Scientist: The target is oxalocrotonate tautomerase from Mycenaceae: MPLHRFFVPTGLYTPEDKTAIAEAVTKLYSNPPISLPPSYVVVLFIELEKGNFFSGGKAIDGMARITIEHTARNFAPDDAARKRSFMDRYEKVIAPFTKNRGINWEVTVVDTDVSSLELSSKISLIVGLNRSFSGT

The starting minibinder is: MFLARRVGIGDGGDVVEVELDDDNRVTAYRRRGDEWTLLRDEAVDPDSAEEAFQRITEEALEEVRRRR

Modelled complex:
């Protein structure tokens, strides 16, 4: 299940912004060809009060730090093109809320190795990607 | 474990991407416009691969900030 965490200063995004971001991120996974059920996509906003968000030892007020956890789809060792494609698509999805507003942004994607996690194998079966698992 | 990080610098227009692959290799790139430039390509110790990923991210960002 994709998990997106937006670590942002309080007030960087309005409730309307948060709704639009969550919808756009969900569509990234629910639209073809991925076609994941929308309820599998979780988006969290973790708001940090003034003085609680630092980068390089400096307090910041104009940055969105985003972490993405994938446990159902792992990048294969030789799949750099697929990783680049996802990062390109994600950058475009968040651009109206980041780049286009002059907000610095960081996205980190962590994919758990499915060969070492039984839970990841079960999640992949839920999303119907059996061809990608050698153990199923 | 796979790690990928992309950083957009709003006032500079540059994008930095850093990737750690399953073969314990960290690569870092800069994108300006449509052009990608390789900044780093290192084999890293599996036991400290996340630390190396973070170090290389910081090195790549510093290099881009120097406007070279």
């Amino acid at each position: 299940m994709p998990l997106h965490r937006f670590f942002v200063p309080t007030g960087l995004y309005t409730p309307e912004d948060k709704t639009a971001i969550a919808e756009a991120v969900t569509k990234l996974y629910s639209n073809p060809p991925i076609s994941l059920p929308p309820s599998y996509v979780v988006v969290l906003f973790i708001e940090l009060e003034k003085g609680n968000f630092f980068s390089g030892g400096k307090a910041i007020d104009g940055m969105a730090r985003i972490t993405i956890e994938h446990t159902a789809r792992n990048f294969a060792p030789d799949d750099a093109a697929r990783k680049r494609s996802f990062m390109d698509r994600y950058e475009k999805v968040i651009a109206p809320f980041t780049k286009n507003r002059g907000i610095n942004w960081e996205v980190t994607v962590v994919d758990t190795d499915v060969s070492s996690l039984e839970l990841s194998s079960k999640i992949s079966l839920i999303v119907g990607l059996n061809r990608s698992f050698s153990g199923t | 474990m796979f790690l990928a990080r992309r950083v957009g610098i709003g006032d500079g227009g540059d994008v930095v991407e850093v990737e750690l692959d399953d073969d314990n290799r960290v690569t870092a790139y800069r994108r300006r416009g449509d052009e990608w430039t390789l900044l780093r390509d290192e084999a890293v110790d599996p036991d400290s691969a996340e630390e190396a990923f973070q170090r290389i991210t910081e090195e790549a960002l510093e290099e881009v900030r120097r406007r070279r």

Where do they meet?

Colleague: The binder's first strand pairs with the target strand spanning Asn104 to Asp111, beside a target helix carrying Lys83, Arg84, Met87, Asp88 and Glu91. All structures and outcomes here are computed predictions, not measurements.

Scientist: Binder Arg6 packs against target Met87 and Trp105 and forms salt bridges with Asp88 and Glu91. Binder Ile9 and Tyr29 only graze the target. What happens to binding with R6V/I9Q/Y29N?

Colleague: Predicted binding deteriorates sharply, and no reliable pose emerges. Valine cannot form those salt bridges, a plausible cause, though the changes aren't separated.

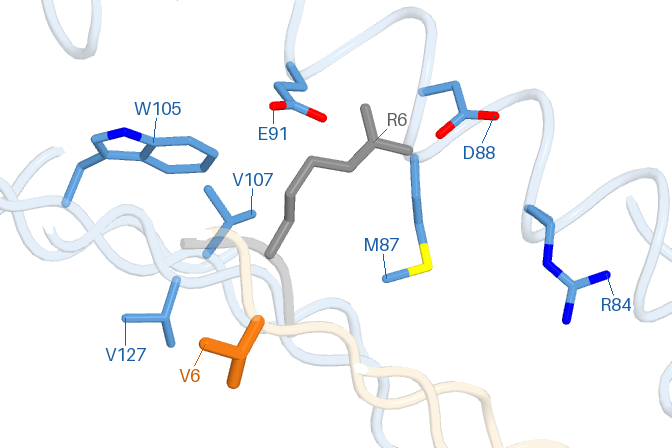
R6V, with the old side chain gray, the new one orange, and target residues including Asp88 and Glu91 blue. In every panel, a dashed line is a polar contact in that particular model; the discussion ignores those that don't recur across predictions.

Scientist: In I9V/D11E/Y29L, the original Ile9 and Tyr29 brush target Asn104 and Arg84 respectively, while Asp11 has no lasting contact. Is this better, worse or the same as the start?

Colleague: Far worse, by prediction, with no dependable placement. Such light contacts don't explain the loss.

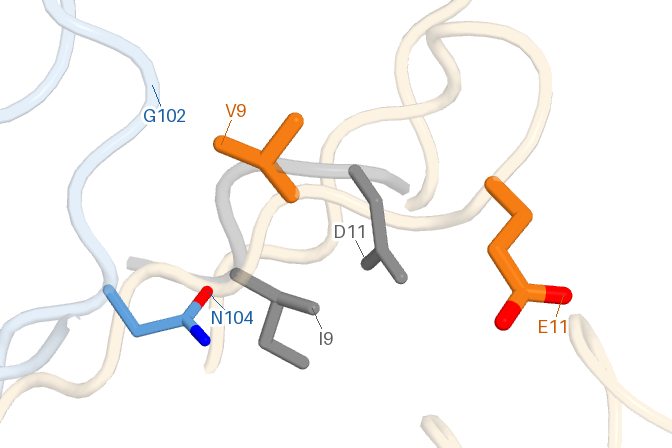
I9V/D11E near target Gly102 and Asn104.

Scientist: R6E/D22S/R31P replaces Arg6, along with Asp22, which grazes target Pro77, and Arg31, which pairs with target Glu91. Would it be preferred?

Colleague: No, the start is expected to bind far better, and the variant's pose is uncertain. Glutamate probably repels target Asp88 and Glu91, and proline may distort the binder's third strand.

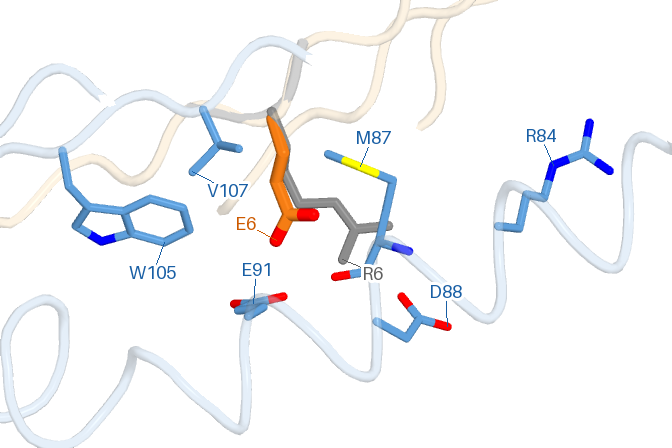
R6E with target Arg84, Asp88 and Glu91.

Scientist: Binder Arg5 forms a salt bridge with target Glu106 and a hydrogen bond to Thr108. Binder Glu17 and Leu20 skim the target helix. What happens with R5L/E17K/L20K?

Colleague: Binding is predicted to fall steeply. The pose shifts, Leu5 rests against target Thr108, and neither lysine holds a contact. Losing arginine's polar interactions may contribute.

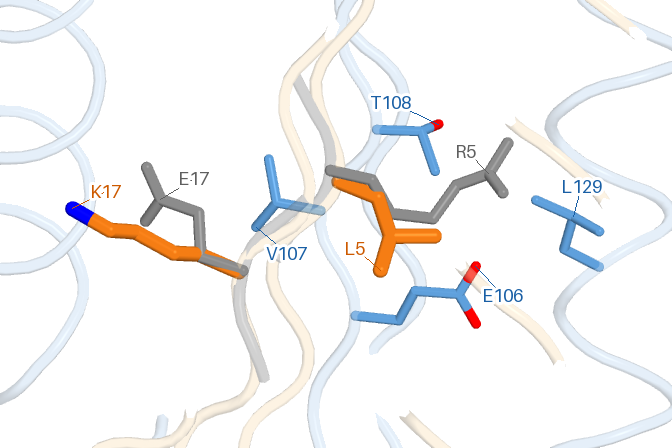
R5L/E17K near target Glu106 and Thr108, with the old binder laid onto the new pose.

Scientist: M1L/R6G replaces Met1, which brushes target Val110 and Asp111, and the salt-bridging Arg6. Better, worse or the same?

Colleague: Much worse in the prediction, without a trustworthy pose. Glycine offers the target helix neither charge nor packing, and may loosen the binder strand.

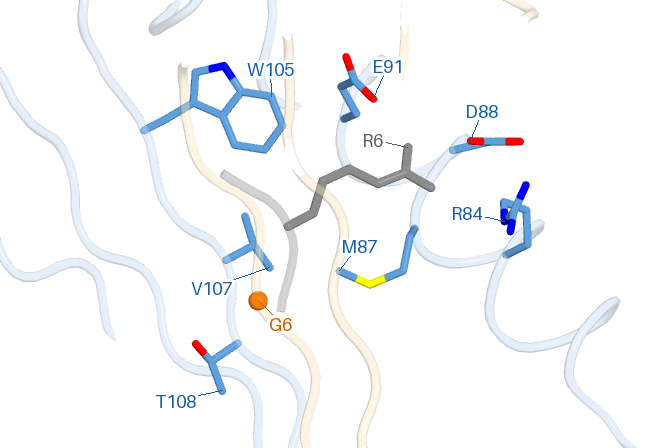
R6G laid onto the earlier pose, with target Met87, Asp88 and Glu91.

Scientist: R5S/E17M/Y29R replaces Arg5, the partner of target Glu106, and two residues grazing target Arg84. Would it be preferred?

Colleague: No, predicted binding strongly favors the start. Ser5 makes only glancing contact, Met17 has no stable partner, and Arg29 sits near target Arg84. The lost salt bridge and added repulsion could both matter.

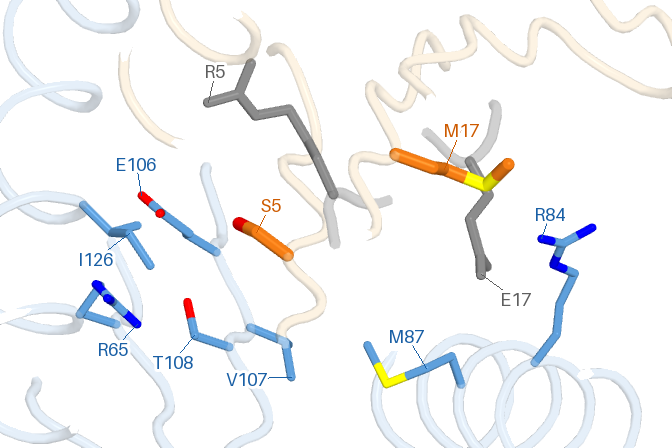
R5S/E17M with target Arg84, Glu106 and Thr108.

Scientist: Binder Leu3 leans on target Val110, and Gly10 makes a backbone hydrogen bond to target Asn104. What happens with L3V/G10P?

Colleague: Predicted binding improves, making this the best design so far. In a shifted pose, Val3 nestles among target Phe75, Lys83, Val109, Val110 and Asp111, pairing backbones with Val109. Pro10 lies against target Gly102 through Trp105. Valine favors strands and proline offers a rigid packing surface, so either could help seat the strand.

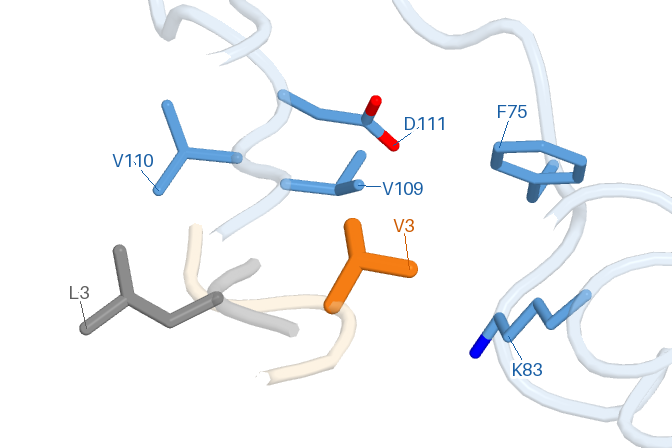
L3V among target Phe75, Lys83 and Val109.

Scientist: From that design, V3L/V7I/P10N replaces both new packing residues and Val7, which touches target Glu106. Better, worse or the same?

Colleague: Worse, as modelled. Ile7 still touches target Glu106, but Leu3 retains only target Val110, and Asn10 has no lasting contact. Poorer packing at both ends of the strand is a likely reason.

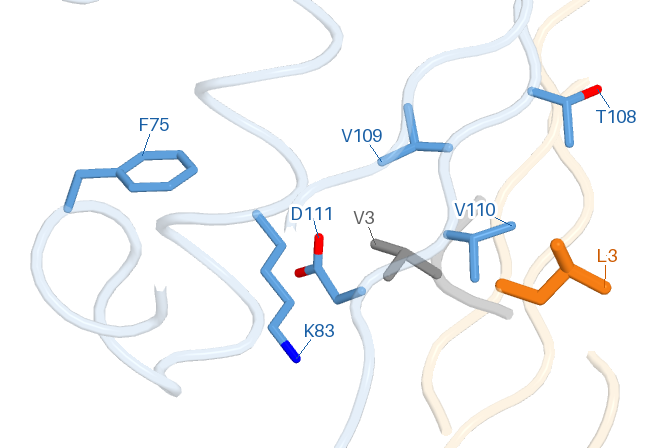
V3L with target Phe75, Val109 and Val110.

Scientist: Binder Asp22 now forms a salt bridge with target Lys83, and Phe53 grazes target Glu106. Would D22N/F53Y be preferred?

Colleague: No, the best design so far is expected to bind better. Asn22 loses contact, Tyr53 brushes target Thr108, and the pose shifts, taking Val3 off target Lys83. That rearrangement may matter as much as the missing salt bridge.

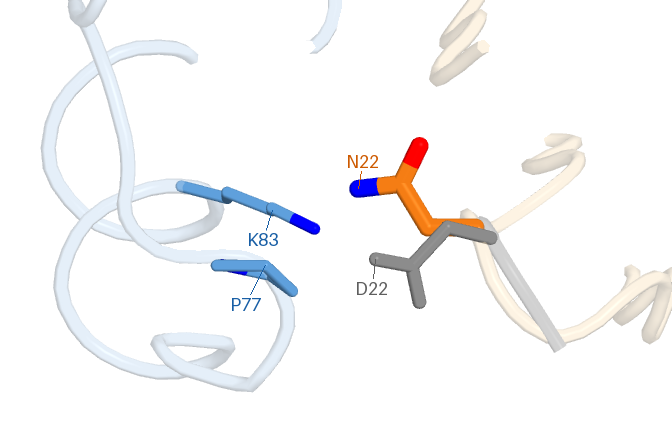
D22N near target Pro77 and Lys83, with the old binder laid onto the new pose.

Scientist: Binder Arg6 still pairs with target Asp88 and Glu91, Ile9 rests on target Asn104, and Glu19 skims target Met87. What happens with R6I/I9V/E19G?

Colleague: Computed binding deteriorates greatly, leaving no reliable pose. Hydrophobic bulk probably cannot substitute for arginine's charge, though the other changes may contribute.

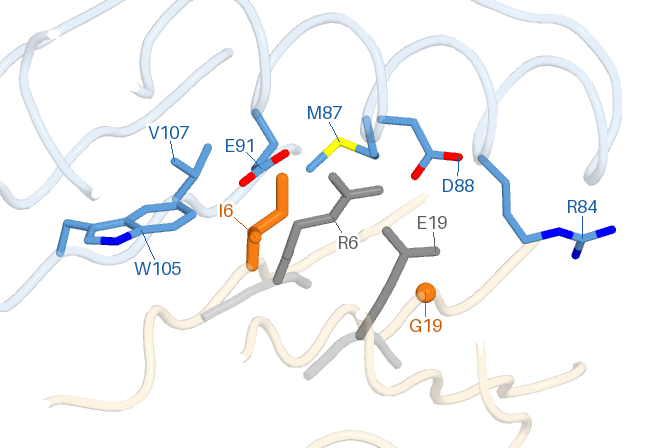
R6I/E19G with target Met87, Asp88 and Glu91.

Scientist: F2L/R6G/E17K replaces Arg6 again, plus Phe2, which touches target Thr108, and Glu17, which pairs with target Lys99 and touches Trp105. Better, worse or the same?

Colleague: Far worse by prediction, and the binder cannot be placed with confidence. Arg6's salt bridges become impossible, and Lys17 may repel target Lys99.

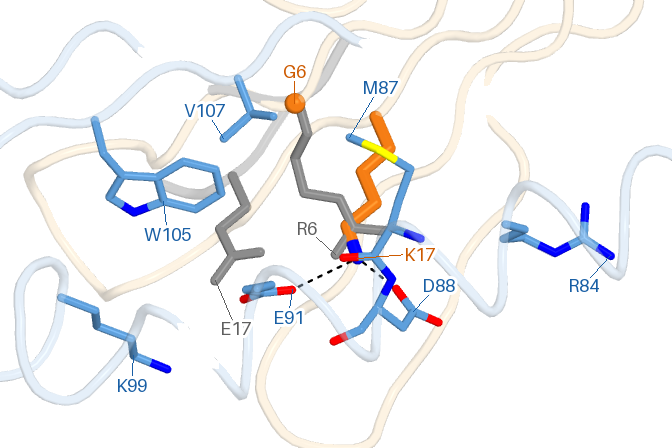
R6G/E17K with target Asp88, Glu91 and Lys99.

Scientist: Binder Ala4 touches target Met87 and pairs backbones with Val109, while binder Thr27 and Ser48 have no stable target contacts. Would A4I/T27S/S48T be preferred?

Colleague: No, the best design so far has better predicted binding. Ile4 keeps the backbone bond but loses target Met87 as the pose shifts. The contacts don't reveal which change is responsible.

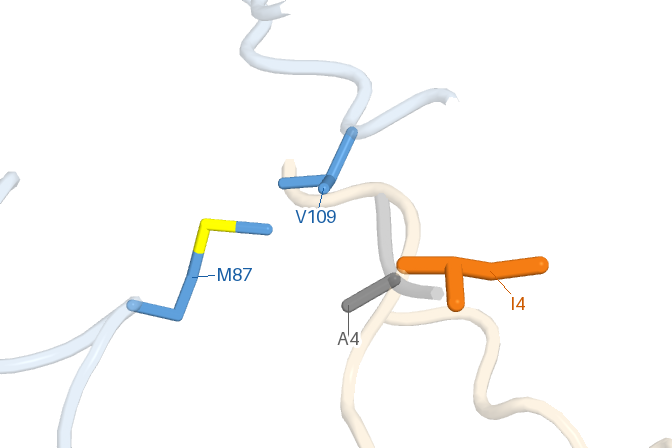
A4I beside target Met87 and Val109.

Scientist: What happens with A4I/D22R, which replaces that same alanine and the aspartate paired with target Lys83?

Colleague: Predicted binding stays about level, so neither change is kept. Ile4 packs against target Met87 and Val109, while Arg22 faces the like charge of target Lys83. Better packing may offset poorer charge matching.

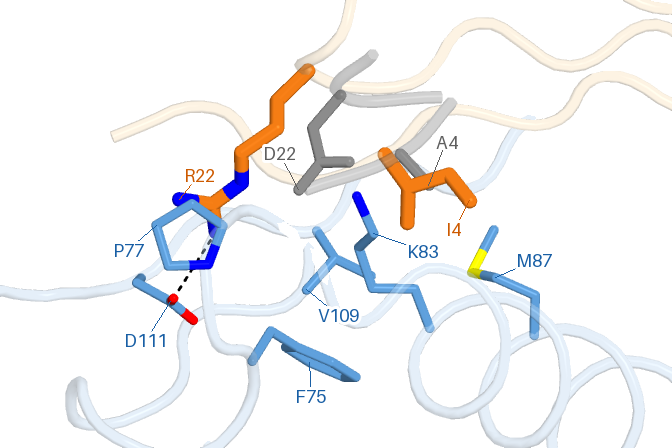
A4I/D22R with target Lys83, Met87 and Val109.

Scientist: A4I/D23Q/R32Q replaces Ala4, beside target Met87, and two residues without lasting target contacts. Better, worse or the same?

Colleague: Better, as predicted, and all three changes carry forward. Ile4 fits against target Lys83, Met87 and Val109, Gln23 hydrogen-bonds to the backbone of target Pro77, and Gln32 stays unengaged. The fuller packing and new bond plausibly help, though neither is isolated.

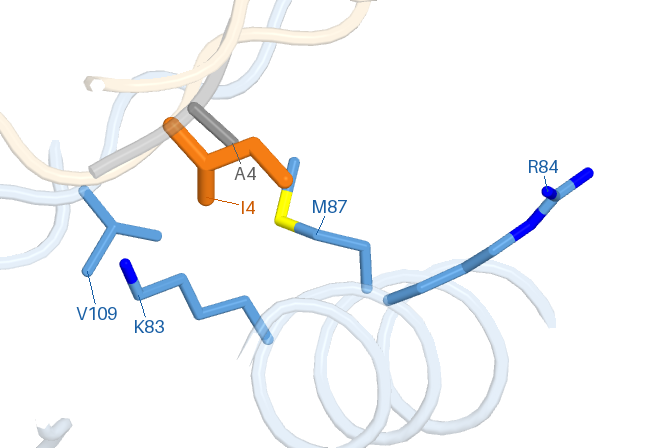
A4I among target Lys83, Met87 and Val109.

Scientist: In that design, Phe2 rests on target Thr108, while Asp47 and Glu50 hold no target contact. Would F2A/D47E/E50L be preferred?

Colleague: No, the best design so far is predicted to bind far better. Ala2 meets target Ala80 and Lys83 instead, and Glu47 and Leu50 remain unengaged. Binder Met1 and Val3 lose their backbone bonds to the target, suggesting that the aromatic ring helps align the strand.

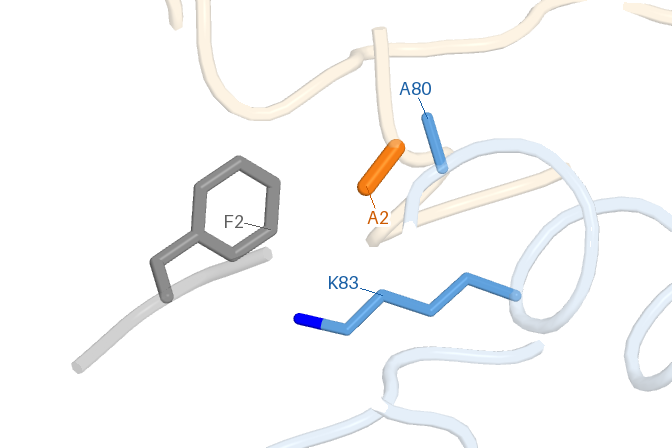
F2A near target Ala80 and Lys83, with the old binder laid onto the new pose.

Scientist: Binder Val3 sits by target Phe75, Lys83 and Val109 through Asp111, and Pro10 covers target Gly102 through Trp105. What happens with V3L/P10S?

Colleague: Modelled binding deteriorates. Leu3 keeps its partners except target Lys83. Ser10 makes a backbone hydrogen bond to target Asn104 but packs only against Gly102. Reduced packing again seems a likely cause.

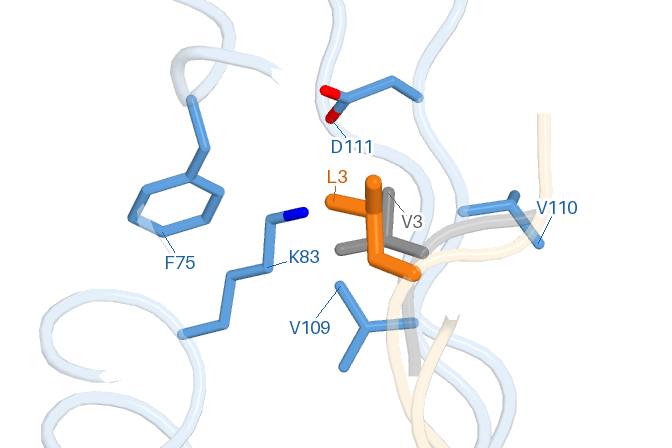
V3L with target Phe75, Lys83 and Val109.

Scientist: Which design is best overall?

Colleague: The one carrying L3V/A4I/G10P/D23Q/R32Q, which has a confidently modelled interface and is predicted to bind far better than the start: MFVIRRVGIPDGGDVVEVELDDQNRVTAYRRQGDEWTLLRDEAVDPDSAEEAFQRITEEALEEVRRRR

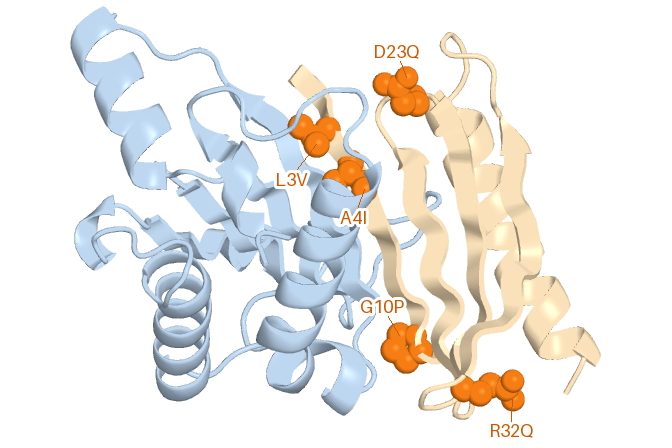
The final complex, with the target pale blue, the binder pale orange, and side chains that differ from the start as orange spheres.

Scientist: So what does this target want from a binder?

Colleague: The predictions favor a binder strand paired along target Trp105 to Asp111, with Arg5 facing target Glu106 and Arg6 reaching target Asp88 and Glu91. Around those charges, they favor nonpolar packing from the binder: aromatic Phe2, compact Val3, Pro10 and, depending on accompanying changes, Ile4. Binder Asp22, Gln23 and Arg31 add polar contacts with target Lys83, Pro77 and Glu91 respectively.

Every trial combines changes, so individual roles remain inferences. Still, the predictions argue against shrinking binder Phe2, against combining leucine at position 3 with a small polar residue at 10, and above all against replacing Arg5 or Arg6.